Mutations in an antibody Fv directed at the molybdopterin synthase sulfur carrier subunit

The target was the sulfur carrier subunit of molybdopterin synthase, a small protein that supplies sulfur for molybdenum cofactor biosynthesis.

Target sequence: MRIEVLYFASLRDASGVEQESVEMPEGDASQLFDQLNARHGFALPRERLRVAVNSEFADWHRPLTDGDEVAFIPPVSGG

Starting Fv: VH: QVQLVQSGAEVKKPGASVKVSCKAFGYILTDYYMHWVRQAPGQGLEWVGWIHPEYGFTNYAQKFQGRVTMTRDTSISTAYMELSRLRSDDTAVYYCAREGEDNIGFDIWGQGTMVTVSS VL: DIQMTQSPSSVSASVGDRVTIACRASESVDSELNWYQQRPGKAPQLLIYAASNLESGVPSRFSGSGSGTDFTLTINSLQPEDFATYYCQQVESSSWTFGGGTKLEIK

Structure prediction before any mutation:
């Protein structure tokens, strides 16, 4: 299935893009993150992030569907 | 020392809007998620939403979607919650609360702002 | 949304008593469960995070336990300042929810 991914902050720095179209097997946002982390080498684990699917904040185990837009929301800076 | 200080009580008519402020002291506003929680008189706590104060991302409880807007002004260390199209059942104390860095509990709370909606 | 049910809704107890308050989730929240104390006319204060960890400055007479759907807050040897309302909160899902509260009253 095809997923549109939005990157911010250090995730954008690691990926080199603000957005990309990604192919993945059936799965959830956590599996998508693992695939992208293996590809790009993110500095942050998913435990430090929040995820939005189609502009709605979601849990990491929400199943994705073809054409979904996924944003990984970075932690607050500092403290 | 570390504290959140909220704006004063508001009395509003149905259909109006209210904007509550929450000023942070003793820490950097952008270092922690900010949440808003309300409590109707004699009732329990109800989560309204959060703002990521650096990037401005927000997440609102479904009940408030389309009526609430959370913003911040980092230059004055202040977060805001605006609630529109007020009705009598929006009468409550509104709290801002800081989310702890590693424990995701609300470790610092504002004193609360009473918003009364009456005709 | 995950429904959080607290029991009892109120409890009467004496100074020195041990009190247990229950919180049940409609689906698993793993250990993503917090407890708050609210004294009358005051903002809530965090007591317990991640089911069992005491927040800094919280007396050791407070303890939390449980995982999944069933959680408890225990107060050993009640003090006069412990008479308040207690709320659980789940933070597992993206739509956070509080329990309805348990009012602890002096007997």

The site comprised target R46, E47 and R48 in helical structure, F8, R50 and I73 on strands, and A9, F57 to H61 and P74 to S77 in loops. Binder residues are marked VH or VL and numbered sequentially along each chain. All structures and effects on binding described here were predicted by computation, and none was measured in a laboratory. Each mutant was made from the best design so far, the incumbent, and compared with it.

1. The first mutant combined VH D31E, P53S and N59D. VH D31 in CDR-H1 grazed target V76 to G79, while in CDR-H2, VH P53 grazed target V76 and VH N59 lay against target F57. As a result of these mutations, predicted affinity decreased. The complex could not be modelled reliably, so the contacts offered no explanation.

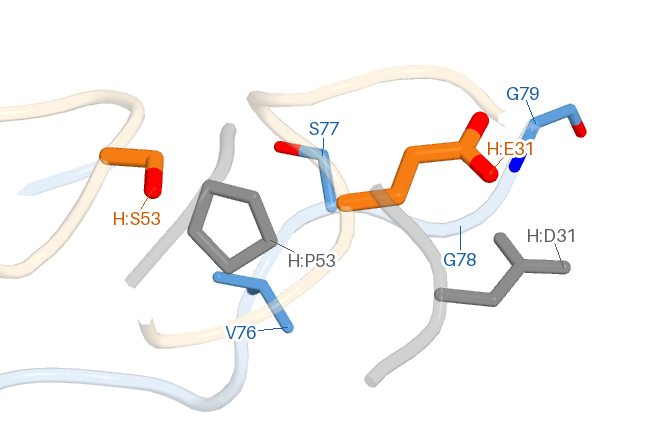
VH D31E and P53S beside target V76 to G79, with old side chains in gray, new ones in orange and target residues in blue. The close-ups each come from a single predicted structure, whose polar contacts are dashed; the description keeps to bonds found in a majority of the models.

2. VH Y32R, H52L and E99D altered all three heavy-chain CDRs. VH Y32 lightly touched target V76 and G79, VH H52 hydrogen-bonded to the backbone of target P74 and P75, and VH E99 formed a salt bridge with target R50. The mutant was predicted to be a weaker binder than the incumbent. Its binding geometry was uncertain, but leucine cannot make side-chain hydrogen bonds, and the shorter aspartate may have reached the arginine less easily.

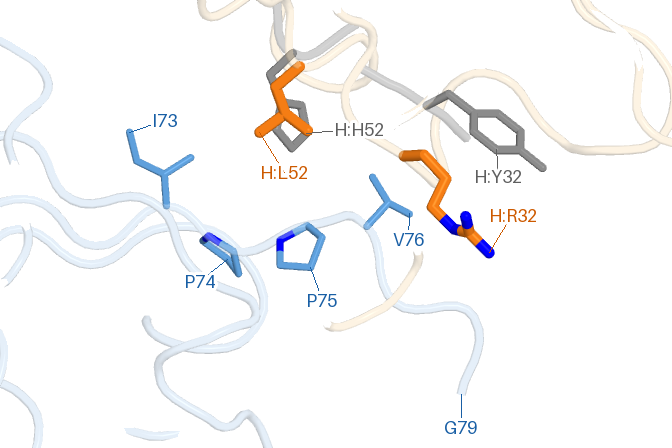
VH H52L and Y32R with target I73 to V76 and G79.

3. VH Y32F and Y33F in CDR-H1 were joined by VL E32F in CDR-L1. VH Y32 made only glancing contact, VH Y33 rested on target R50 and V76, and VL E32 had no stable partner. Compared with the incumbent, the mutant showed a gain in predicted affinity, and all three mutations were carried forward. The Fv shifted, with VH F33 against target R50 and P75, VL F32 against target E47, and VH F32 lacking steady contact. VH Y55 left target P74 and hydrogen-bonded to the backbone of target A9, VH F57 met target F57, and the VH E101 backbone bonded to target R48. Removing a negative charge near target E47 may have helped, although no mutation was tested alone.

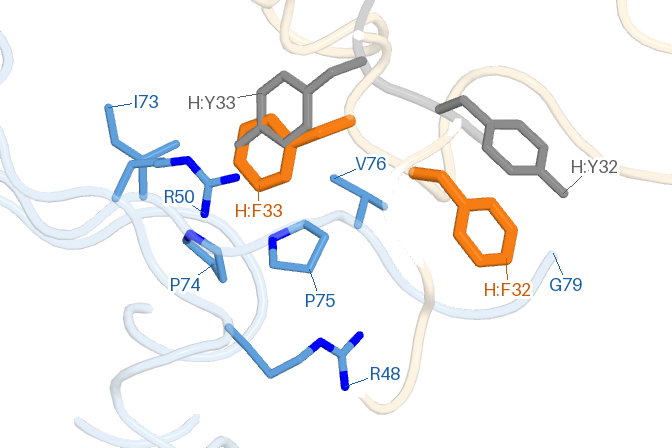
VH Y33F and Y32F with target R48, R50, I73 to V76 and G79.

4. VH W50L in CDR-H2 was paired with VL S93R in CDR-L3. The tryptophan packed against target R50 and F57, and the serine brushed target D59. With these mutations, predicted affinity fell sharply. No dependable structure emerged. Loss of the broad indole surface was a plausible cause, although the new arginine could have contributed.

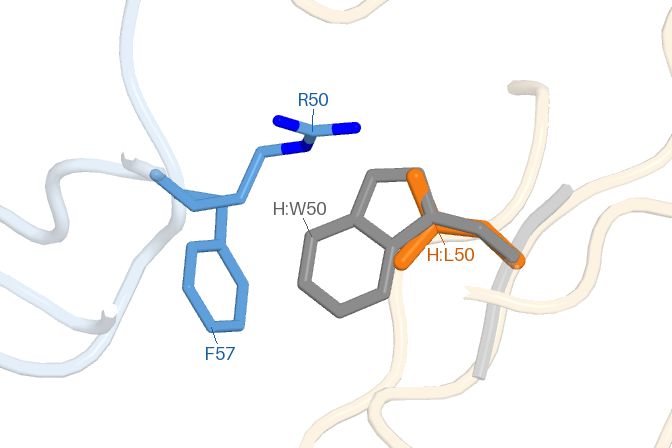
VH W50L with target R50 and F57.

5. VH W50F alone placed a smaller aromatic ring at the position touching target R50 and F57. This mutant was predicted to be a much weaker binder than the incumbent. It could not be placed confidently on the target. Aromatic character was apparently insufficient, suggesting that the larger indole was needed to span both target side chains.

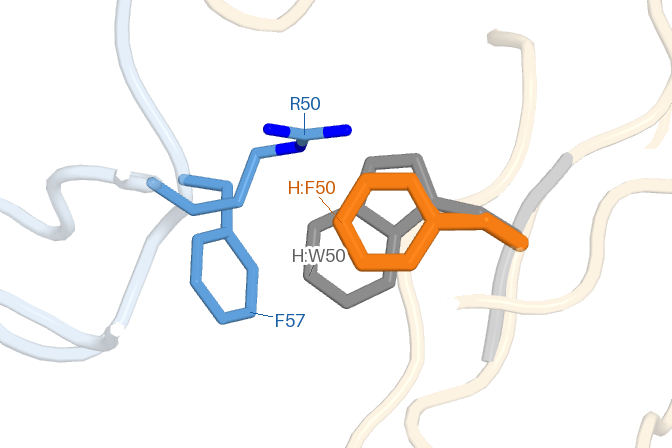
VH W50F with target R50 and F57.

6. VH F33D replaced the ring lying against target R50 and P75, and VH T58W enlarged a CDR-H2 residue that skimmed target F57. Relative to the incumbent, the mutant showed a large loss of computed affinity. No reliable complex was obtained. Aspartate may have sacrificed nonpolar packing, or tryptophan may have crowded the interface.

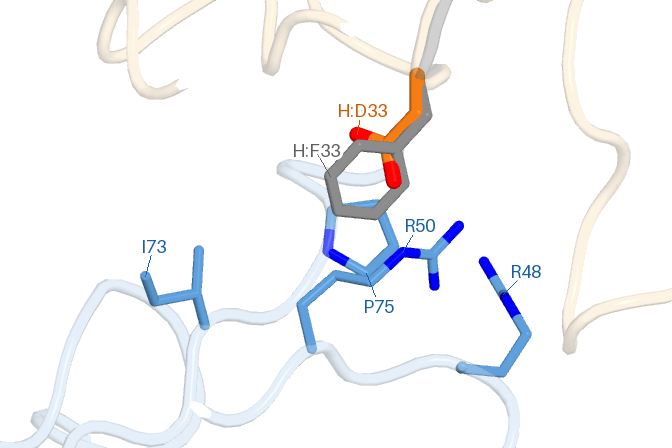
VH F33D with target R48, R50, I73 and P75.

7. VL S95G removed a CDR-L3 side chain in marginal contact with target D59. As a result, predicted affinity decreased. The glycine made no lasting contact, and neighbouring VL S94 lost its packing on target A58 and its hydrogen bonds to target D59. The flexibility of glycine probably loosened the loop that presented VL S94.

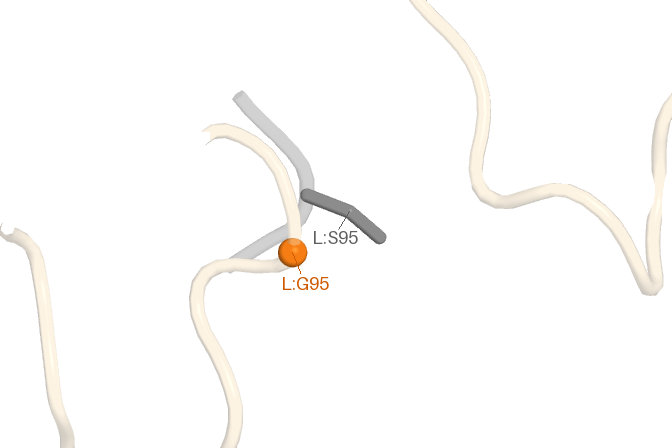
VL S95G, with no target residue near enough to be drawn.

8. VH T30P and H52D were introduced together. The threonine, in CDR-H1, scarcely reached target V76, whereas the histidine hydrogen-bonded to the backbone of target P74. The mutant was modelled as a far weaker binder than the incumbent. Its contacts remained unresolved. A charged aspartate cannot donate a hydrogen bond to a backbone carbonyl, and proline might have distorted CDR-H1, so either mutation could have been responsible.

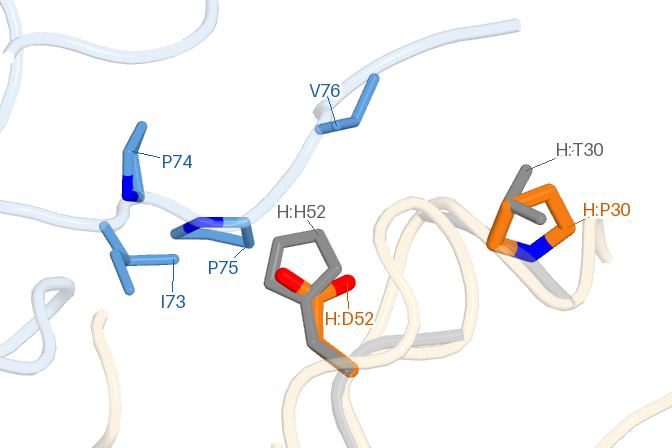
VH H52D and T30P with target I73 to V76.

9. VH I104P in CDR-H3 accompanied VL V91T in CDR-L3. The isoleucine lay against target E47, and the valine had no persistent target contact. In comparison with the incumbent, the mutant gained predicted affinity, and both mutations were retained. VH P104 kept the contact with target E47, and VL T91 still had no partner. Elsewhere, VL D30 gained a salt bridge with target R46, against which VL F32 now also packed. The benefit thus seemed indirect, perhaps arising from a stiffer CDR-H3 or an adjustment of the light-chain loops.

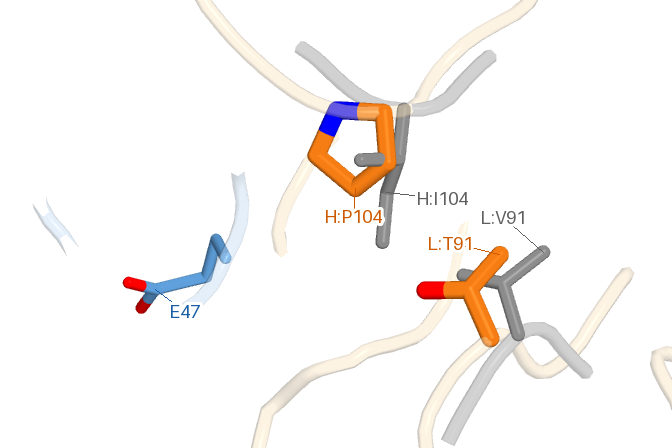
VH I104P and VL V91T with target E47.

10. VH F33E substituted an acid for the ring that now contacted target R50, P74 and P75. Predicted affinity dropped steeply as a result. No trustworthy arrangement of the complex was found. Together with the earlier aspartate mutant, this suggested that the position needed a ring to cover the target's prolines and arginine, and that an opposite charge was no substitute.

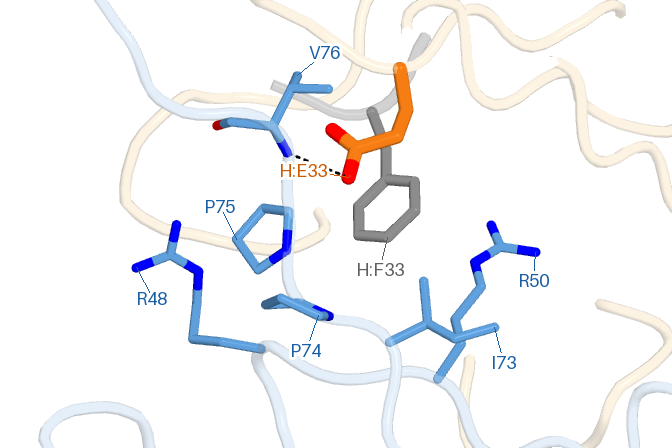
VH F33E with target R48, R50 and I73 to V76.

11. VH F57I changed a CDR-H2 residue nestled against target F8, F57 and I73. The mutant was expected to bind more weakly than the incumbent. The isoleucine reached only target F57, while VH D31 lost contact with target S77 and VH Y55 with target F8. New packing of VL S94 on target F57 evidently did not compensate. The smaller, branched side chain probably underfilled this hydrophobic patch.

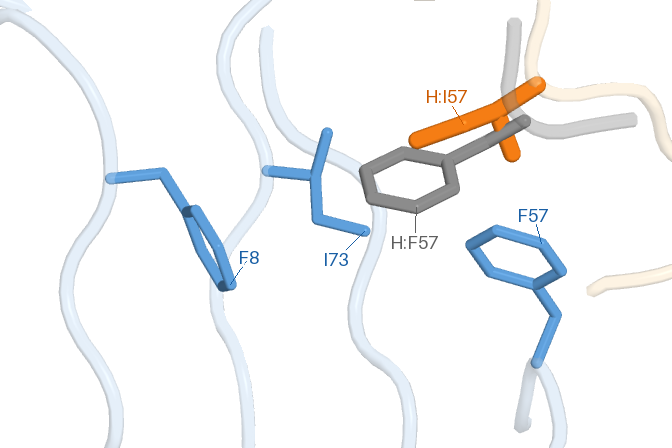
VH F57I with target F8, F57 and I73.

12. VL D30N neutralised the CDR-L1 residue that formed a salt bridge with target R46 and a hydrogen bond with target H61. Against the incumbent, the mutant showed a loss of predicted affinity. The asparagine kept neither interaction. Because the two side chains are similar in size, the negative charge was probably what mattered.

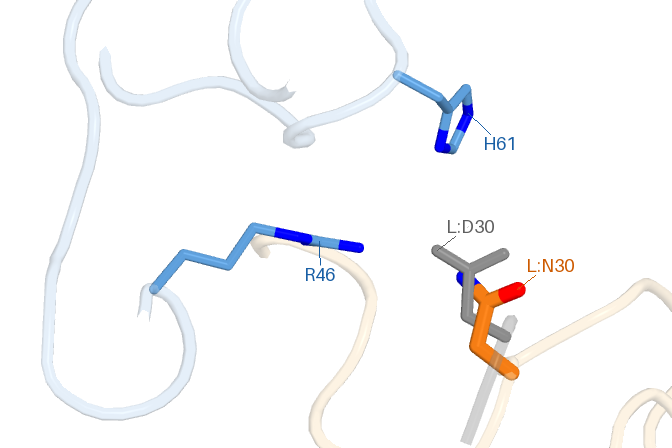
VL D30N with target R46 and H61.

13. VH W50E and F57W were combined in CDR-H2. VH W50 had covered target R50 and F57, and VH F57 had met target F8, F57 and I73. Following these mutations, computed affinity decreased greatly. The binding mode was unresolved. The result matched the other replacements of VH W50, leaving the effect of a larger ring at VH position 57 unknown.

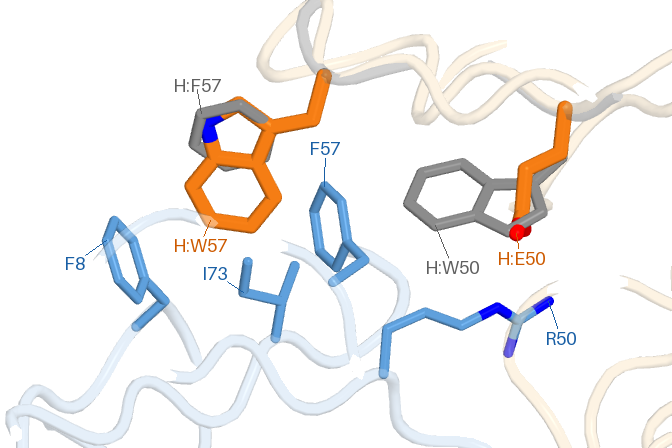
VH F57W and W50E with target F8, R50, F57 and I73.

14. VH E54F exchanged a CDR-H2 glutamate resting on target V76 for phenylalanine. The mutant was predicted to be the stronger binder and became the incumbent. VH F54 lay against the same valine, and no other contact changed. A nonpolar ring presumably suited that hydrophobic side chain better than a carboxylate, which is costly to withdraw from water.

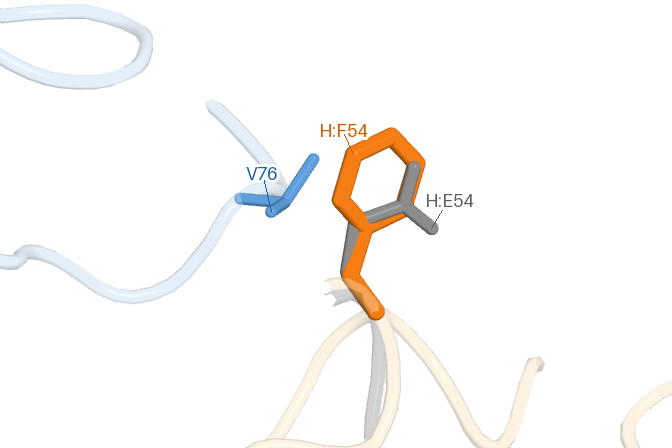
VH E54F with target V76.

15. VH E99K and E101S replaced two CDR-H3 acids. The first formed the salt bridge with target R50, and the second bonded through its backbone to target R48. Compared with the incumbent, the mutant suffered a large loss of predicted affinity. No confident model resulted. Repulsion between the lysine and target R50 seemed the likelier cause, since serine could in principle keep a backbone bond, but the mutations were not separated.

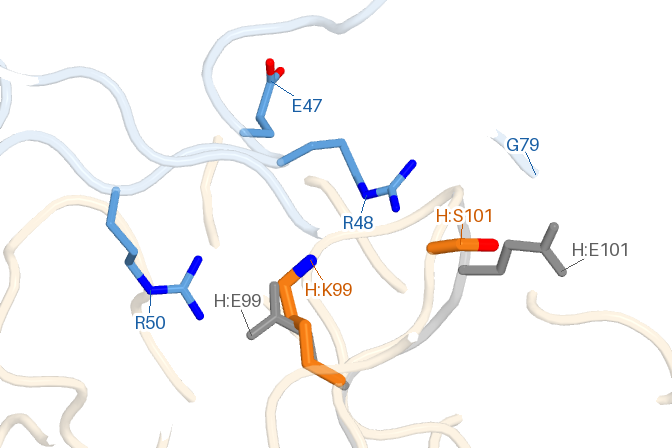
VH E101S and E99K with target E47, R48, R50 and G79.

16. VH H35K in CDR-H1 was combined with VL F32E and S93H. VH H35 grazed target R50, VL F32 lay against target R46 and E47, and VL S93 brushed target D59. As a result of these mutations, predicted affinity declined. VH K35 sat near target R50 and VL E32 near target E47, each beside a like charge, and the salt bridge from VL D30 to target R46 was lost. VL H93 hydrogen-bonded to target D59 and packed against target D59 and H61, but the unfavourable electrostatics probably outweighed these additions.

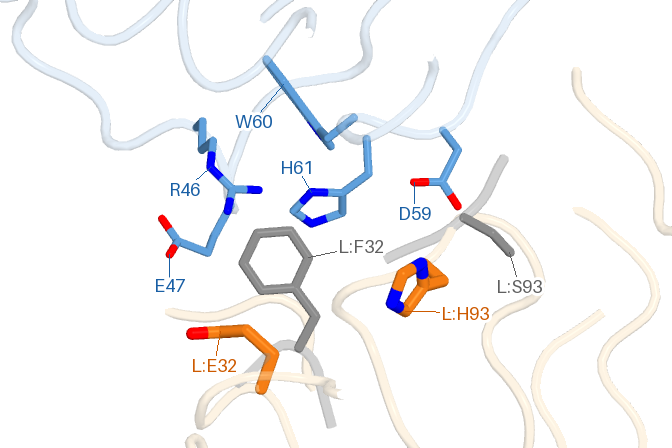
VL F32E and S93H with target R46, E47, D59, W60 and H61.

The best design overall was mutant 14, which carried VH Y32F, Y33F, E54F and I104P with VL E32F and V91T. Its predicted binding was far better than that of the starting Fv, and its interface was modelled with moderate confidence.

Final Fv: VH: QVQLVQSGAEVKKPGASVKVSCKAFGYILTDFFMHWVRQAPGQGLEWVGWIHPFYGFTNYAQKFQGRVTMTRDTSISTAYMELSRLRSDDTAVYYCAREGEDNPGFDIWGQGTMVTVSS VL: DIQMTQSPSSVSASVGDRVTIACRASESVDSFLNWYQQRPGKAPQLLIYAASNLESGVPSRFSGSGSGTDFTLTINSLQPEDFATYYCQQTESSSWTFGGGTKLEIK

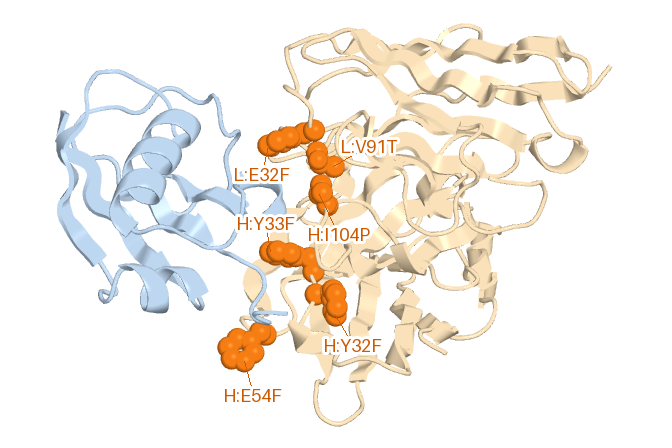
The final complex, with the target in pale blue, the binder in pale orange and side chains that differ from the start as orange spheres.

Taken together, the predictions favoured an aromatic heavy-chain surface: tryptophan at VH 50 against target R50 and F57, and phenylalanines at VH 33 against target R50, P74 and P75, at VH 57 against target F8, F57 and I73, and at VH 54 against target V76. They also favoured an acid at VL 30 opposite target R46, and serine at VL 95, apparently to hold VL S94 by target A58 and D59. Support for glutamate at VH 99 opposite target R50, a hydrogen-bonding histidine at VH 52, and nonpolar VL F32 and VH P104 by target E47 came only from combined mutations and was less certain. The changes to avoid, according to the predictions, were smaller side chains at VH 50 or 57, acids in place of the contacting rings, glycine at VL 95, and like charges beside target R50 or E47.